A tyrosine on one strand of a cyanobacterial DUF4177 domain-containing protein sits beneath a cluster of hydrophobic side chains from an 80-residue minibinder. That protein is our target, and the minibinder meets it mainly through its own strands.

Target sequence: MSTKYRSVVYAWKGRGWTQEIKWLRIEGEERPEWKDQLWVNFLTHMAQEKWELVSTAPLGGGEGSVYGIVAYFRQ

Starting binder: DKYRAEIKRLLKGLSDEDLDIFIEFLKKEDLEGAEVISANEFNINGSDVYNVTLRKDKKLYVLEFNANTKKAYIEAEIDQ

Modelled complex:
Amino acid sequence: MSTKYRSVVYAWKGRGWTQEIKWLRIEGEERPEWKDQLWVNFLTHMAQEKWELVSTAPLGGGEGSVYGIVAYFRQ
Amino acid sequence: DKYRAEIKRLLKGLSDEDLDIFIEFLKKEDLEGAEVISANEFNINGSDVYNVTLRKDKKLYVLEFNANTKKAYIEAEIDQ
């Protein structure tokens, strides 16, 4: 019923096609339990908790550099 | 001022009132004048949510501003 949203920012290890998590923050709070896990595992967790992924943006450093993803979920 | 105009150009959905609120947040966080790396606007559950990445002193600051609640916060800081 409530229209809540939640932001998640994560950085990947190495280059962008690996989904291994270097660090992950939810609403600005770092969640170290997700370090070294796959992003798909996090997405599965969020889906099990009934959070729907609704928007993403690249976590960019400029000049085409991408360090990870900013993701918004709604419940 | 030049910085405010740059932010307004990048966040075209912001009213002048919301832009002032966002700029005051930047001043409070000592981020006024920081280079804008990216800016994205989303509409989530009827809220206009802005995701902005700034660079200052070799750090990236990932910010969220919700134009409906009038609240901003730093989502992440990344050392470059």

The tyrosine is the target's Y72, covered by binder residues F42, I44 and V49. Every structure and effect on binding here comes from computation, not experiment. Each mutant alters the current lead, meaning the best binder so far, and is compared with it.

## V49I

Binder V49, on strand 2, rests against target Y5 and Y72. Scoring V49I suggests poorer binding, so valine stays. The model cannot place this mutant reliably, leaving no contacts to explain why a little extra bulk hurts in this design.

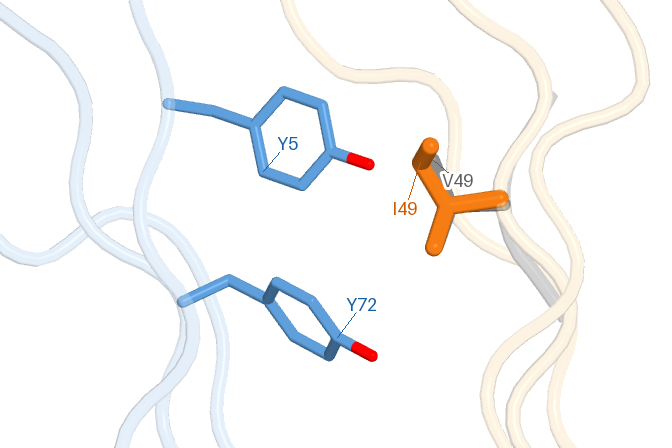
V49I beside target Y5 and Y72, with the old side chain gray, the new one orange and target residues blue. Here and below, any dashes link polar atoms that lie close in one sampled model; the discussion ignores those that don't recur across predictions.

## E75L

On strand 4, binder E75 hydrogen-bonds to target S7 and Y72 and touches V9. The E75L mutant is predicted to be a stronger binder, and becomes the current lead. Leucine lies against target S7, V9 and E27, while binder Y73 loses its contacts with S7 and E27. Removing a negative charge near E27 and adding hydrophobic surface probably outweighs the lost hydrogen bonds.

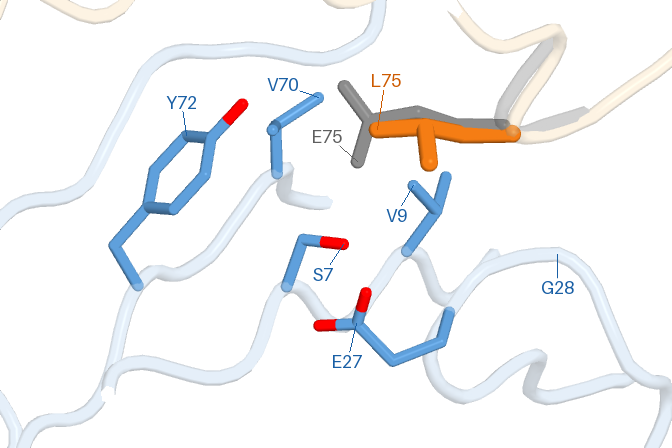
E75L among target S7, V9, E27 and Y72.

## F42S and R55Q

Binder F42, on strand 1, leans on target S55 and Y72, while R55, on strand 2, hydrogen-bonds to the backbone of target G61. What F42S and R55Q together do to predicted binding is reduce it sharply, and both are dropped. No dependable complex emerges. Losing the aromatic ring is a plausible cause, but either substitution could be responsible.

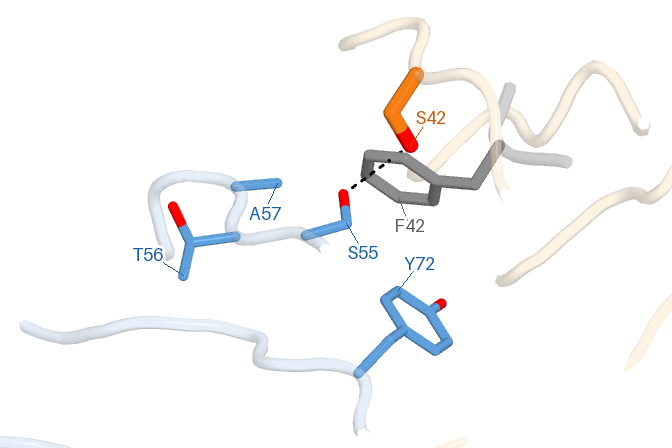
F42S near target S55 and Y72.

## N51L

Binder N51, on strand 2, hydrogen-bonds to target Y72. Following N51L, the binder is expected to hold the target more tightly, so the substitution joins E75L. Leucine now touches target V70, a nonpolar neighbor that likely suits it better than an amide. The gain comes even though binder L75 loses contact with target E27, and binder A76 with target V9.

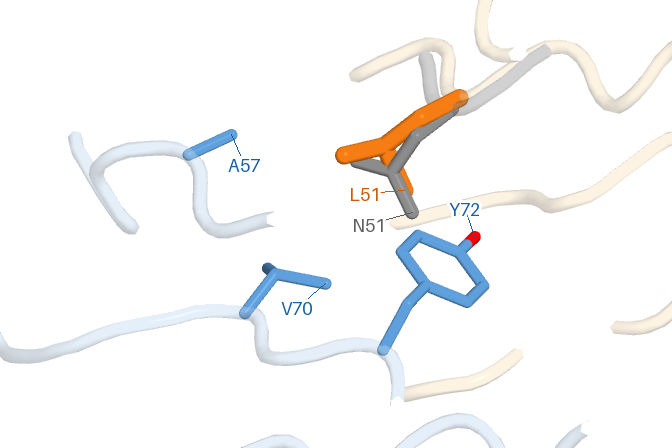
N51L with target A57, V70 and Y72.

## I44D and E64W

Binder I44, on strand 1, and E64, on strand 3, both touch target Y5 and Y72, and E64 also hydrogen-bonds to them. With I44D and E64W, computed affinity falls steeply, and neither is kept. The binder's placement becomes uncertain. A charge against the tyrosine rings, an oversized tryptophan, or both may be to blame.

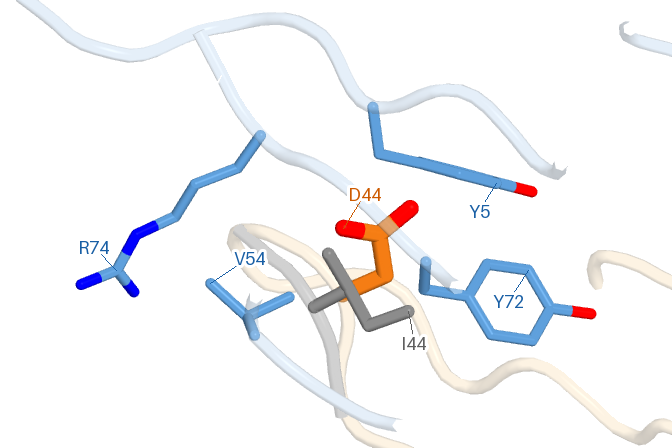
I44D near target Y5 and Y72, with the mutant laid onto the earlier design's pose.

## I44M

This time binder I44, the neighbor of target Y5 and Y72, changes alone. Scoring I44M suggests much poorer binding, and isoleucine remains. There is no trustworthy arrangement to inspect, but since methionine is also hydrophobic, isoleucine's compact, branched shape may be what matters.

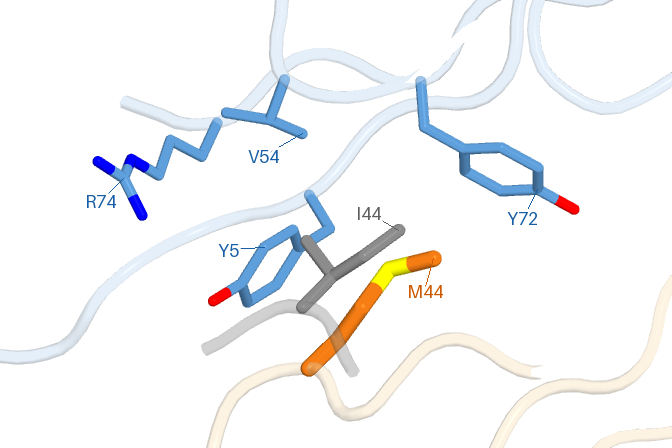
I44M among target Y5, V54, Y72 and R74.

## N45Y

From a loop, binder N45 hydrogen-bonds to the backbone of target K4 and touches R74. The N45Y mutant is modelled as a far weaker binder than the current lead and is set aside. Tyrosine contacts target T3 and R74 but lacks the backbone bond, suggesting that a small polar group fits here better than a large ring.

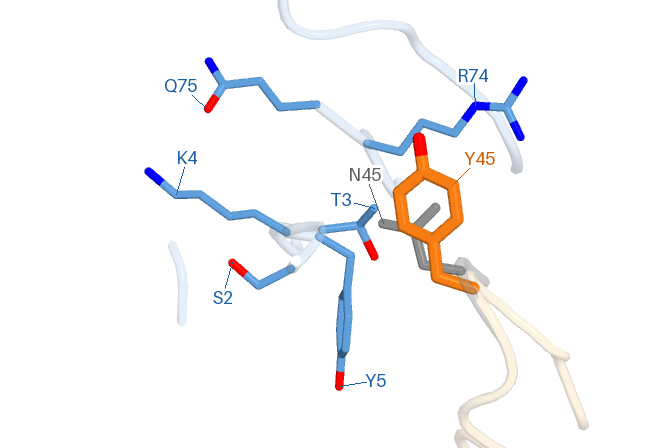
N45Y beside target T3, K4 and R74.

## S47D

Binder S47, on strand 2, has no lasting contact with the target. S47D does essentially nothing to predicted binding, so serine is retained. Aspartate only grazes target Y5, and the position is probably too peripheral for this change to matter.

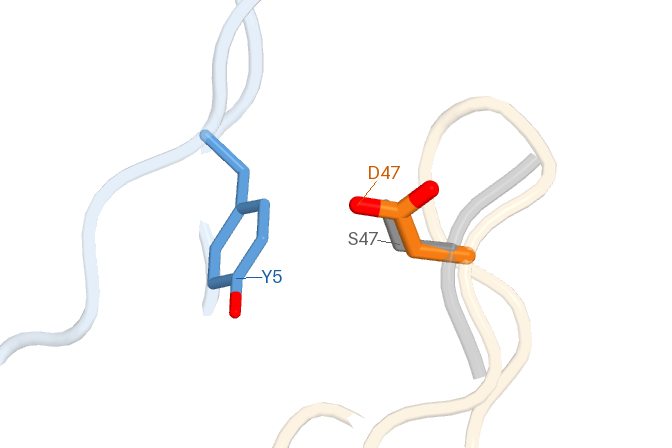
S47D near target Y5.

## T53I and Y73K

Binder T53, on strand 2, just brushes target G60, and Y73, on strand 4, now lacks a regular partner. Following T53I and Y73K, the binder is predicted to bind more tightly, and both enter the current lead. Isoleucine settles against target L59, while lysine forms a salt bridge with target E27. Each pairing makes chemical sense, though their contributions cannot be separated.

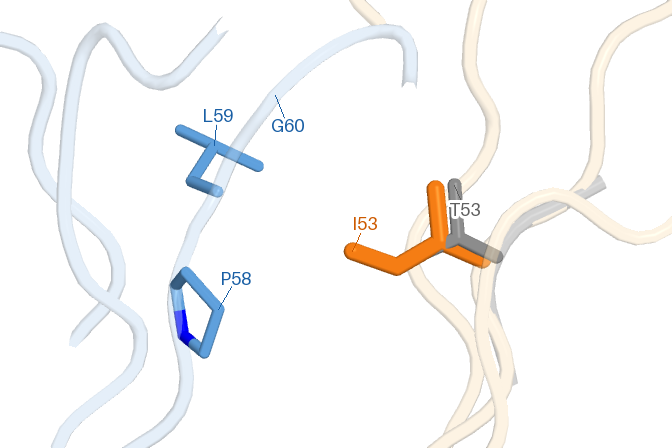
T53I alongside target P58, L59 and G60.

## V49A and I53E

Binder V49 touches target Y5 and Y72, and the newly installed I53 touches L59. When the binder takes on V49A and I53E, its modelled affinity plunges, so the pair is discarded. No convincing binding mode appears. Alanine may leave a gap by the tyrosines, and glutamate would put a charge beside a leucine. Either could hurt.

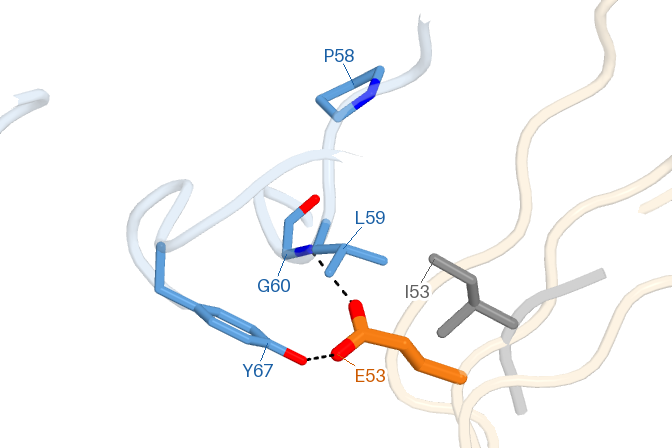
I53E near target P58, L59, G60 and Y67.

## V49I in a new background

Binder V49 still rests on target Y5 and Y72, but the current lead has gained four substitutions since V49I was first tried. Scoring it now suggests essentially unchanged binding, and valine stays. Isoleucine keeps both tyrosine contacts, and binder I44 picks up target V54. Tolerance for the extra bulk apparently depends on the surrounding residues.

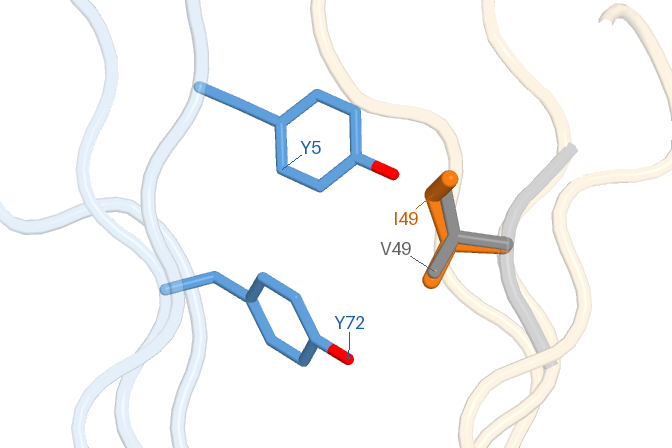
V49I in the later design, with target Y5 and Y72.

## N45D and L51N

In the current lead, binder N45 lies against target T3 and R74, and L51 against V70. The mutant carrying N45D and L51N is predicted to be a much weaker binder and goes no further. Aspartate gains a salt bridge with R74, but the restored asparagine scarcely reaches V70 and Y72. Losing leucine's packing would fit the earlier N51L result, although N45D may also contribute.

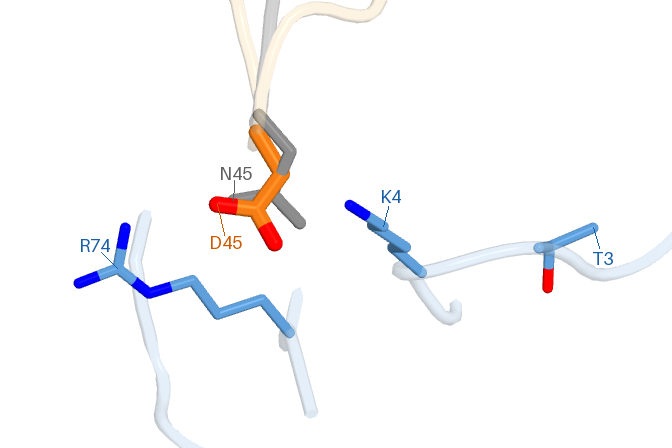
N45D with target T3, K4 and R74.

## L75F

Binder L75 sits against target S7 and V9. What L75F does to computed binding is reduce it greatly, so leucine is kept. The binder docks differently, with phenylalanine on target W17 and T18. The ring may be too large for the original site.

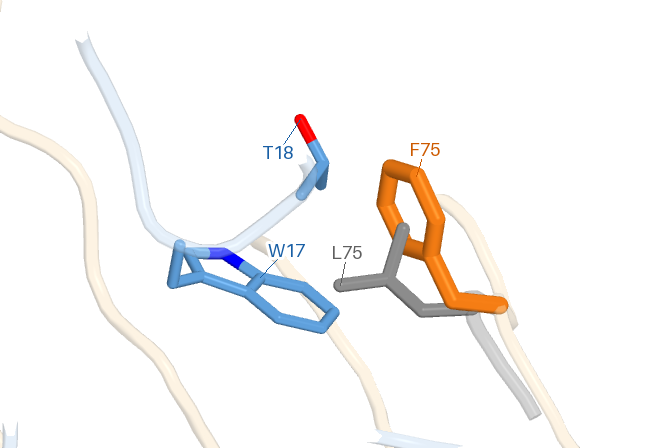
L75F by target W17 and T18, with the old binder laid onto the new pose.

## I53R and R55K

Binder I53 contacts target L59, and R55 bonds to the G61 backbone. Following I53R and R55K, the binder is expected to bind less tightly, and neither is adopted. The new arginine hydrogen-bonds to the backbone of target P58, while lysine finds no stable partner. That bond probably fails to repay the lost contacts.

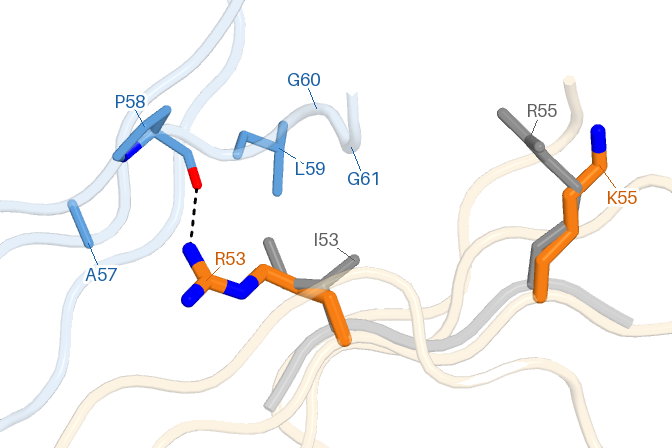
I53R and R55K along target A57 through G61.

## L51I

Binder L51 nestles against target V70. With the substitution L51I, predicted affinity drops heavily, and leucine stays. The model settles on no reliable complex. These side chains are isomers, so branching next to the backbone may be a poor fit here.

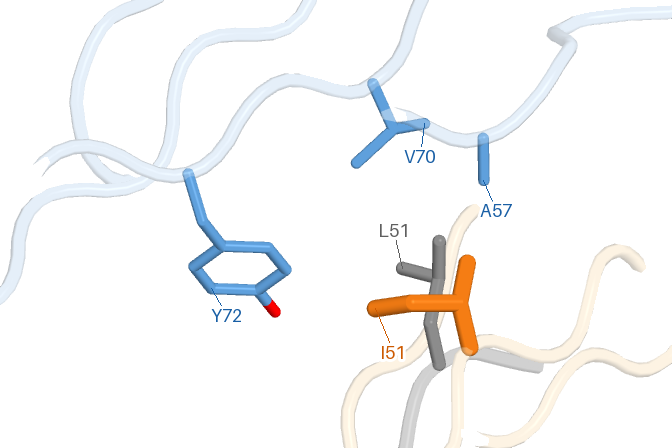
L51I beside target A57, V70 and Y72.

## E64Y and K73F

Binder E64 hydrogen-bonds to target Y5 and Y72 but lies near the like-charged E27, the salt-bridge partner of binder K73. Scoring E64Y with K73F suggests far poorer binding, and the current lead stands. The mutant's position is unresolved. Lost polar contacts or crowding by the rings may outweigh any relief from charge repulsion.

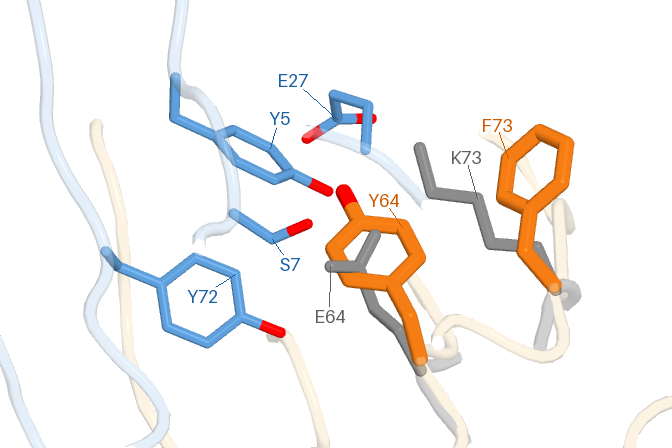
E64Y and K73F near target Y5, S7, E27 and Y72, with the mutant laid onto the earlier design's pose.

## What the target wants

The best design carries E75L, N51L, T53I and Y73K. It is predicted to bind far better than the starting binder, with a confidently modelled interface.

Final binder: DKYRAEIKRLLKGLSDEDLDIFIEFLKKEDLEGAEVISANEFNINGSDVYLVILRKDKKLYVLEFNANTKKAKILAEIDQ

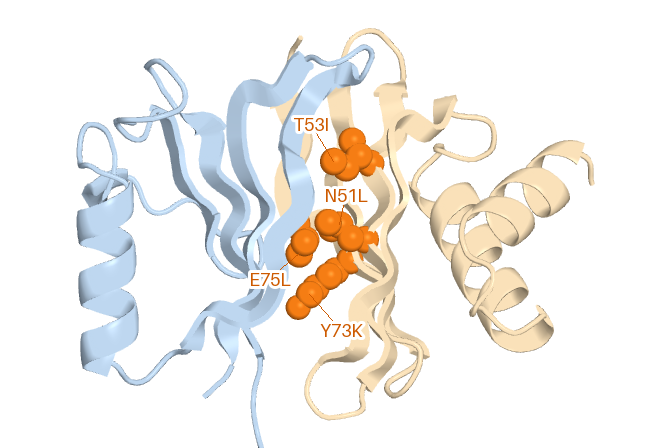
The final complex, with the target pale blue, the binder pale orange and side chains that differ from the start as orange spheres.

The predictions favor a closely fitted hydrophobic face. Binder F42, I44 and V49 cover the area around target Y5 and Y72, while binder L51 meets V70, I53 meets L59, and L75 meets S7 and V9. Binder A76 and I78 extend this face to target W23, though neither is varied here.

Around that face, the favored design keeps specific polar partners: asparagine at binder position 45 beside target T3 and R74, arginine at 55 for the G61 backbone, glutamate at 64 for the tyrosines, and lysine at 73 for E27. The evidence for positions 42, 53, 55, 64 and 73 is less direct, since they change only in pairs.

The predictions argue against treating hydrophobic residues as interchangeable: avoid methionine at 44, isoleucine at 51 and phenylalanine at 75, and expect isoleucine at 49 to be neutral at best. They also disfavor mutants that put small, polar or charged residues into the hydrophobic face, even when a new hydrogen bond or salt bridge appears.